The target is a Uma2 family endonuclease from Streptomyces.

Target sequence: MDASVAAAFDAFDAAAPEGWRVELIEGKIHVVPPANGEHEEIVSEVTGQVRDHRKDYGRYTGLGLHVPGASDTGKVIPDLVIAPKGSFADDQRYHDPAPVVLVGEVTSESTAANDRGPKLRGYARAGIPCYLLIDREAGTVIVYSEPSEDRYTRAAEIEISKTVALPEPLGFDLDTSRF

Starting binder: MNIYIFDENHNLDAIIEDLPELRKKYREAVKKLEEDGGDPEIKKEVQKLFKEVFEELAEEFVNQ

Predicted starting complex, target first:
Amino acid sequence: MDASVAAAFDAFDAAAPEGWRVELIEGKIHVVPPANGEHEEIVSEVTGQVRDHRKDYGRYTGLGLHVPGASDTGKVIPDLVIAPKGSFADDQRYHDPAPVVLVGEVTSESTAANDRGPKLRGYARAGIPCYLLIDREAGTVIVYSEPSEDRYTRAAEIEISKTVALPEPLGFDLDTSRF
Amino acid sequence: MNIYIFDENHNLDAIIEDLPELRKKYREAVKKLEEDGGDPEIKKEVQKLFKEVFEELAEEFVNQ
């Protein structure tokens, strides 16, 4: 029996050391080294604001999602997942994205193409209402919303330091002045 | 920070062009999975090879 990309992914993912992420995106295996402190400070700030405005939502880092590909199912670990509290109270690594209301990515020069291409398409195919993309190199924040097929039909882009509205159900203005 | 991409044909993709030992170990592990991935001894060998791949990646990450 031929090993599929999925079988190679499973074996590779099982071998990954702490802090490393292994993702399967549109038929390709992506290996991402541990994030640095600047990345983590931004994630910490976003999770803090979600908690301050919407305590009824869980804020997850390191949580895997099953994400539809063009002809396959991907496995992605977004920098941030927001869903109602208790959505993922089990022992699985990868979950159905149905309860997810927001995914966030803090991109760098080396990850930007994936965050605007394969990952964006996967999140839209999954019907995730909000994709928050923080591009540190460009100094911008983009809130994608209204998923349709493999794209988002709305995008709100601001410079870091401004505010940007998060769509319902979160429904508050994200302050990026501390990004 | 580099992202390491392995395509659907188990080739190491364009981002990691100068890591020939990593490429060799990855392809060896995939070949073993294709031949008999259900065999416990093969699973053990694949696990070892993939851990070595991660050790090489970690060295590249630290030394960049």

Every structure and outcome here is a computed prediction, and none has been confirmed by experiment.

The first design mutates the binder from E to R at position 34, F to E at 50 and A to D at 58. The predicted effect on binding, judged against the starting binder as incumbent, is a large reduction. No reliable pose emerges. F50, in the second helix, lies against the target's A11 and F12, and a carboxylate may suit that greasy surface poorly, though the other mutations could contribute.

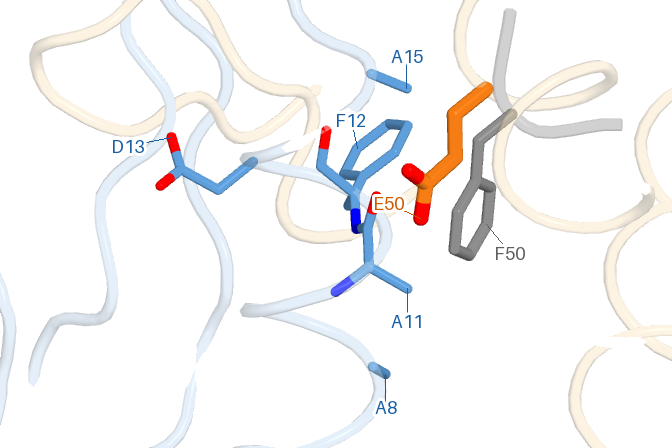
F to E at position 50, overlaid on the earlier pose near the target's A11 and F12, with the old side chain gray, the new one orange and the target blue. Throughout, dashed lines are the polar contacts of just the one model drawn; the discussion ignores those that don't recur across predictions.

F to M at position 6, F to I at 54 and A to G at 58 amount to a predicted loss for binding. The binder's placement becomes uncertain. Its F54 ordinarily fills a hydrophobic site formed by the target's F12, A15, A16, P17, W20, V22 and V31. Isoleucine probably covers less of it, and glycine may weaken the helix.

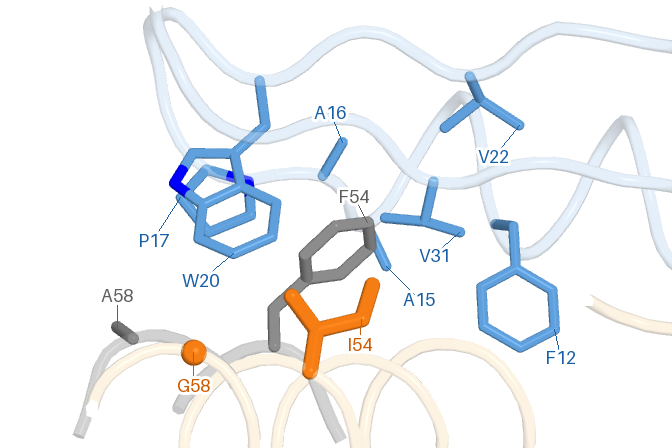
F to I at position 54 and A to G at 58, with the target's F12, P17, W20 and V31.

Grafting L to A at position 33, F to Y at 54 and E to Q at 56 onto the incumbent greatly loosens its predicted grip. No dependable pose remains. Alanine shortens a side chain that rests on the target's A7 and A8, while tyrosine brings a hydroxyl to the nonpolar site around F54. Either could be costly.

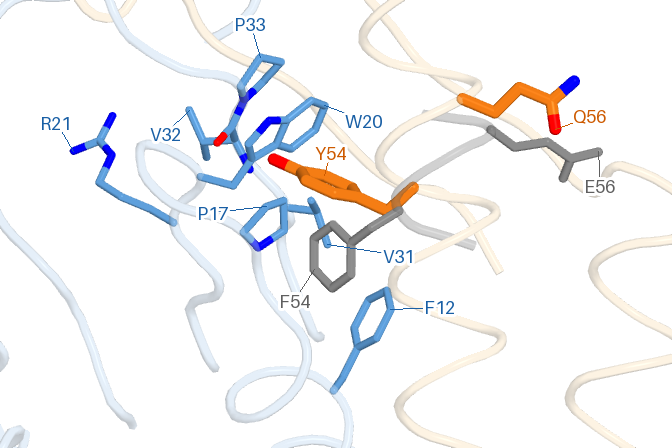
F to Y at position 54 and E to Q at 56, overlaid on the earlier pose beside the target's F12, W20 and V31.

The computed effect of Y to F at position 4 and H to F at 10 is a reduction in binding. The complex is no longer well defined, and the old contacts do not say why. The binder's Y4 pairs with the target's V31 through its backbone, as phenylalanine also could, and H10 has no lasting contact.

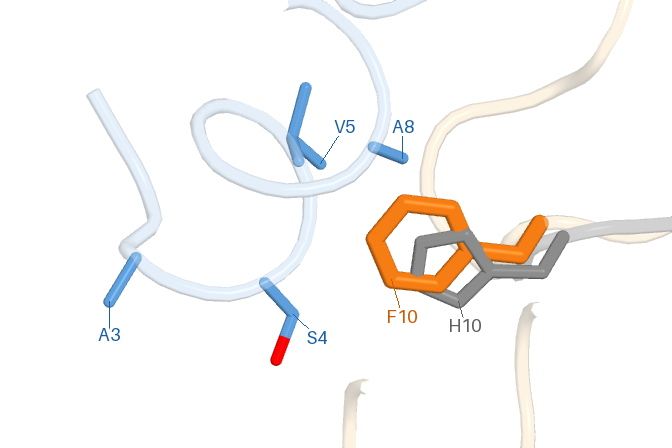
H to F at position 10, near the target's S4, V5 and A8.

As modelled, L to F at position 57 and A to L at 58 are a loss for binding. The binder finds no convincing pose. Its L57 sits against the target's W20 and V31, and A58 grazes W20, so enlarging both may crowd this spot.

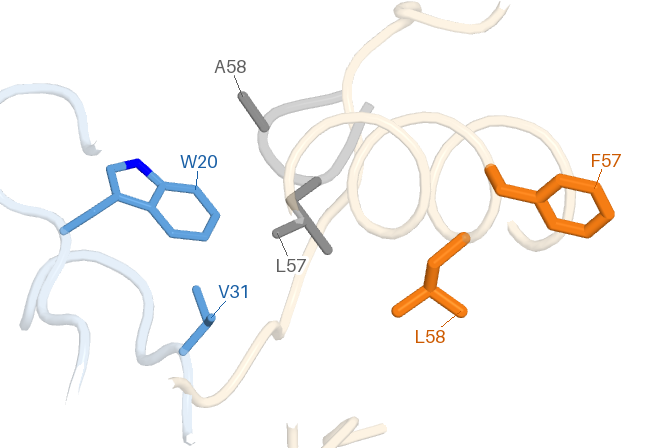
L to F at position 57 and A to L at 58, overlaid on the earlier pose by the target's W20 and V31.

Introducing D to T at position 13, L to A at 33 and Q to K at 47 is expected to loosen the incumbent's grip sharply. The pose is again unresolved. The binder's D13 has no regular partner and Q47 only brushes the target's A14 and A15. Suspicion falls on losing L33's contact with the target's A7 and A8, although that mutation is never tested alone.

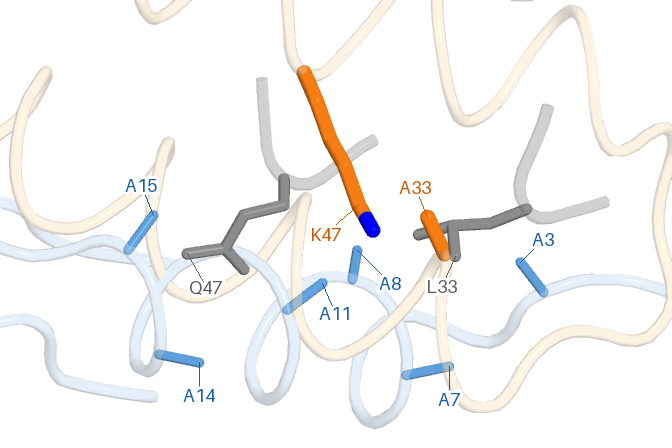
L to A at position 33 and Q to K at 47, overlaid on the earlier pose along the target's A7, A8, A14 and A15.

The predicted effect of N to L at position 2 and I to Y at 3 is roughly neutral. Neither new side chain settles on the target, and the old pair offered only I3's glancing touch on the target's V31. The pose shifts, bringing the binder's Y26 against the target's F12, but the incumbent stays.

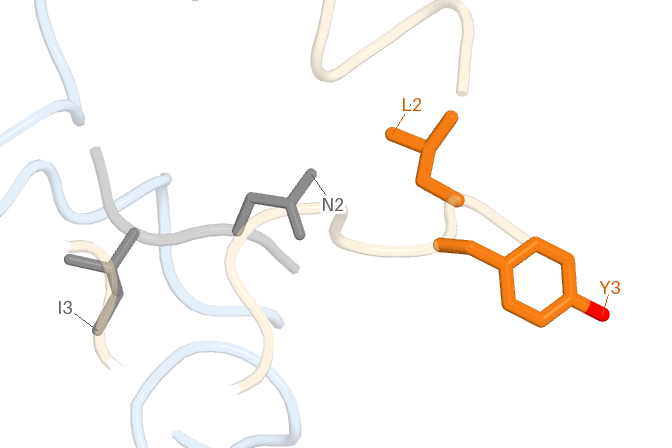
N to L at position 2 and I to Y at 3, with the old binder overlaid on the new pose.

By the prediction, E to V at position 8 and Q to M at 47 are a large gain for binding. In a binder loop, V8 meets the target's S4 and V5, where glutamate had no stable contact. M47 lies against the target's A14 and A15, which glutamine only skimmed. Both plausibly add nonpolar contact. As the pose shifts, the binder's I3 gains the target's H30 and Y26 gains F12, while F54 loses V22. This design becomes the incumbent.

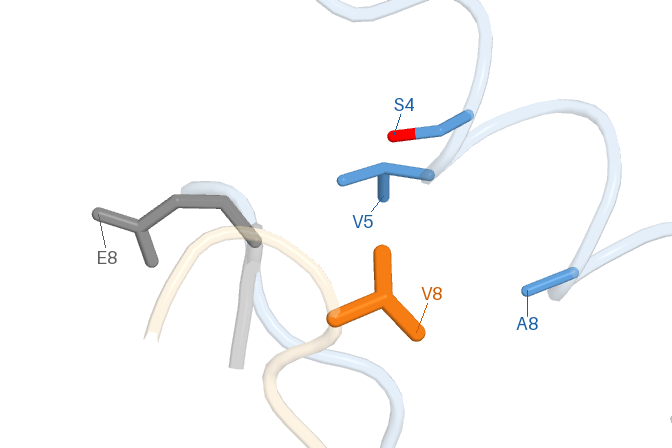
E to V at position 8 beside the target's S4, V5 and A8, with the old binder overlaid on the new pose.

Adding I to T at position 5, K to A at 51 and A to F at 58 greatly weakens the modelled grip. No trustworthy pose survives. I5, on the binder's strand, lies across the target's K28 and H30, and threonine offers them less hydrocarbon. Removing K51's contact with the target's A15, or adding bulk near its W20, could also matter.

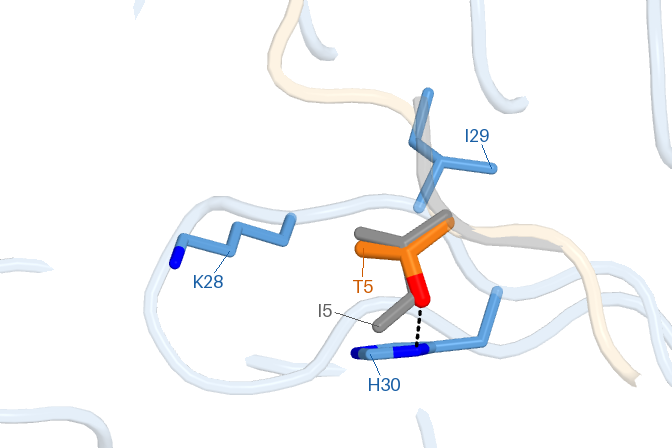
I to T at position 5, with the target's K28, I29 and H30.

For I to L at position 15 and I to A at 16, the computed effect is a large reduction in binding. The binder cannot be placed with confidence. Neither isoleucine consistently touches the target in the incumbent, so the contacts leave this unexplained; they may support the first helix.

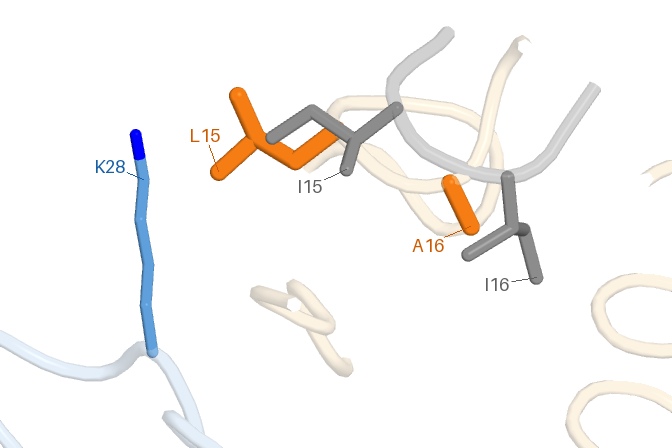
I to L at position 15 and I to A at 16, with the target's K28.

On the model's reading, I to V at position 3, V to E at 8 and I to L at 15 are a heavy loss for binding. V3 keeps the target's V32, S110 and T111 but drops H30, and position 15 still has no partner. E8 gives up valine's hold on the target's S4 and V5 for fleeting touches, a plausible cost. The pose shifts, and the binder's M1 leaves the target's P33.

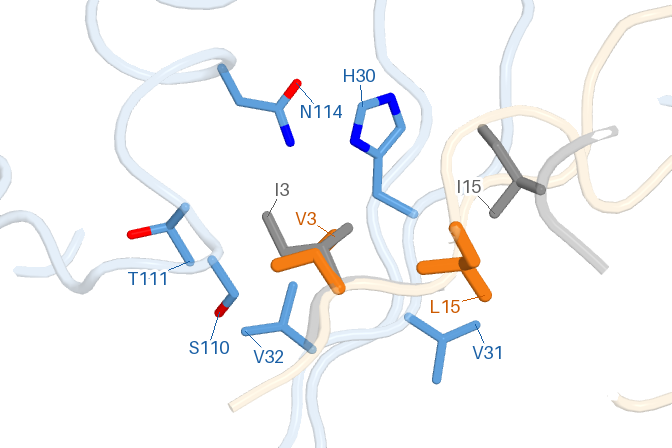
I to V at position 3 and I to L at 15, with the target's H30, V32, S110 and T111.

Grafting on M to G at position 1, N to S at 9 and F to H at 50 markedly loosens the predicted grip. No clear pose forms. In the incumbent, M1 rests on the target's P33 and bonds through its backbone to S110, N9 hydrogen-bonds to the target's D2, and F50 covers its A11 and F12. With all three disturbed, the cost cannot be assigned.

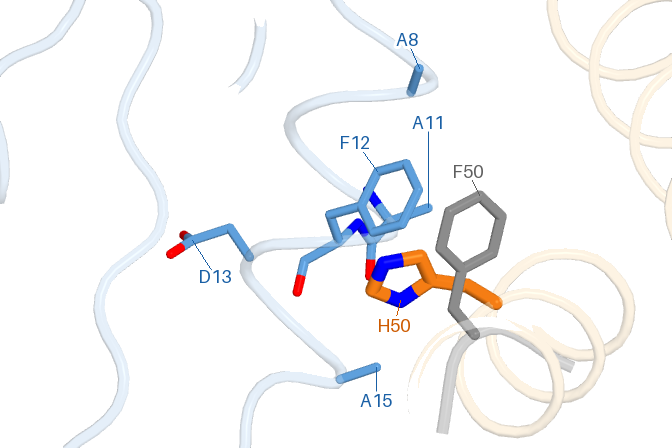
F to H at position 50, near the target's A11, F12 and A15.

The expected effect of I to V at position 3, P to R at 20 and V to E at 53 is an improvement in binding. V3 again keeps the target's V32, S110 and T111 without H30, so it is unlikely to explain the earlier loss alone. R20 makes no lasting contact, though replacing proline may steady the first helix, and E53 relinquishes the target's F12. In the shifted pose, the binder's Y4 gains the target's W20, D7 gains K28, and V8 trades V5 for D2, while Y26 loses F12 and L33 loses A7. All three mutations pass into the new incumbent.

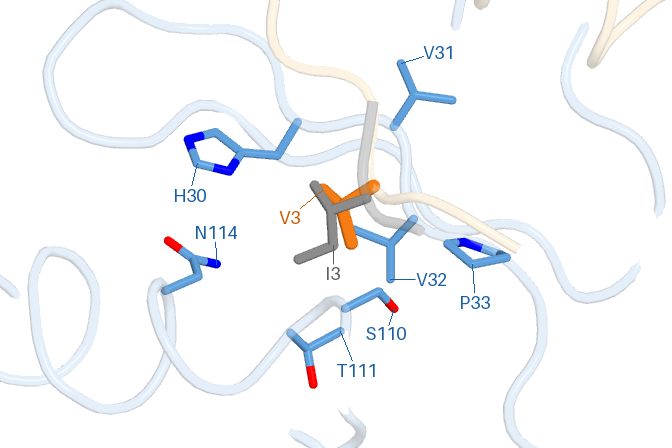
I to V at position 3, with the target's H30, V32, S110 and T111.

In the prediction, V to E at position 8, A to F at 58 and E to I at 59 are a major loss for binding. Valine lay against the target's acidic D2, whereas glutamate only grazes it, perhaps through charge repulsion. F58 reaches the target's F12 and V31, but the binder's F54 loses F12, suggesting that the rings compete. The binder's D7 also leaves the target's K28, and I59 finds no partner.

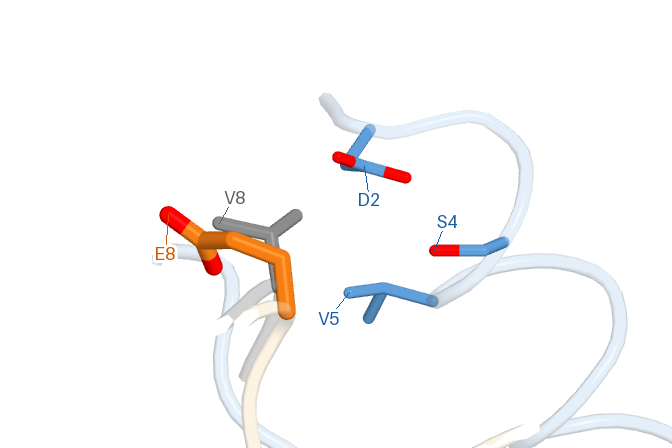
V to E at position 8, beside the target's D2, S4 and V5.

Bringing in R to H at position 23, F to H at 50 and K to A at 51 improves the computed grip. H23 preserves arginine's contact with the target's A14 and A15, including a hydrogen bond to the A14 backbone. Position 50 by now faces the target's P17 rather than A11 and F12. Histidine keeps that contact and adds a hydrogen bond to the A15 backbone, which may be why it fits here despite appearing in an earlier loss. A51 still reaches the target's P17, while M1 loses its bond to S110. This design takes over as incumbent.

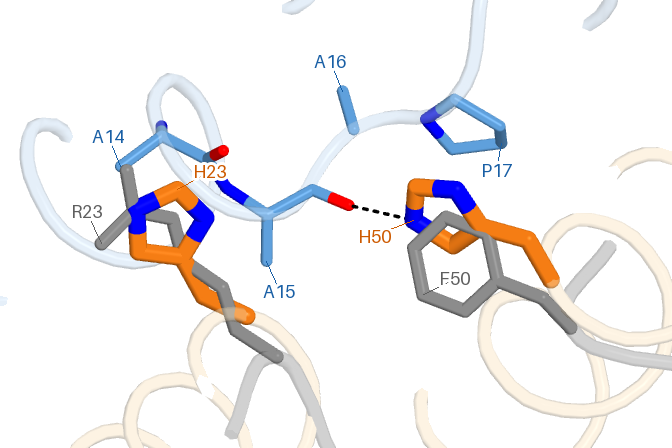
R to H at position 23 and F to H at 50, along the target's A14, A15, A16 and P17.

The predicted effect of V to F at position 3 and L to V at 12 is a large reduction in binding. F3 adds the target's H30 and P33 to valine's contacts, but V12 scarcely reaches the target's S4, where leucine covered S4, V5 and A8. The binder's F6 gains the target's I29, V8 swaps D2 for V5, and Y4 loses W20. The shorter side chain at 12 probably leaves a gap, though the ring at 3 may also displace its neighbors.

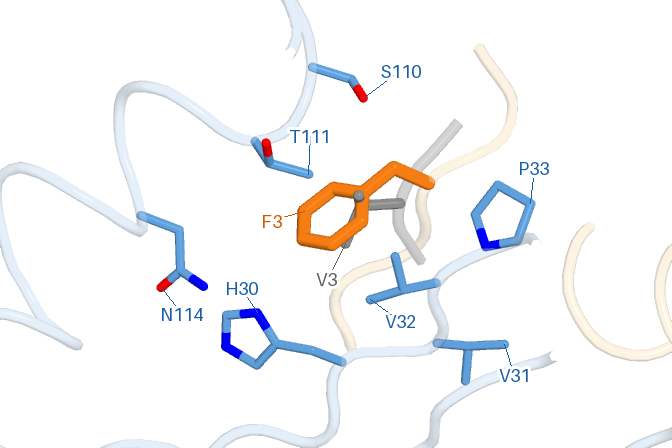
V to F at position 3, among the target's H30, V32, P33, S110 and T111.

The incumbent stands as the best design, with a confidently modelled interface and far better predicted binding than the start. It carries V3, V8, R20, H23, M47, H50, A51 and E53.

Final binder: MNVYIFDVNHNLDAIIEDLRELHKKYREAVKKLEEDGGDPEIKKEVMKLHAEEFEELAEEFVNQ

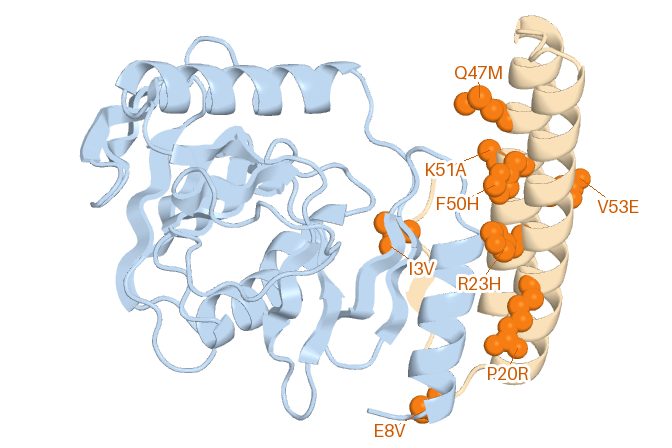
The final complex, with the target pale blue, the binder pale orange and the side chains that differ from the start as orange spheres.

The predictions favor a binder that pairs with the target's strand and covers the neighboring helix with nonpolar side chains. The backbones of the binder's Y4 and F6 bond to the target's V31 and I29, with I5 across its K28 and H30 and a compact V3 against its V32, S110 and T111. In the binder's first helix, L12, I15, I16 and L19 line the target's surface from S4 to A15, while F54 in the second helix occupies the site around the target's F12, P17 and W20. At the end of the target's helix, histidines at binder positions 23 and 50 supply hydrogen bonds to the backbone of A14 and A15.

The predictions also favor valine over glutamate at binder position 8. They argue against shortening L12 or I16, making position 5 polar, and replacing F54 or A58, though each warning comes from mutations made in combination.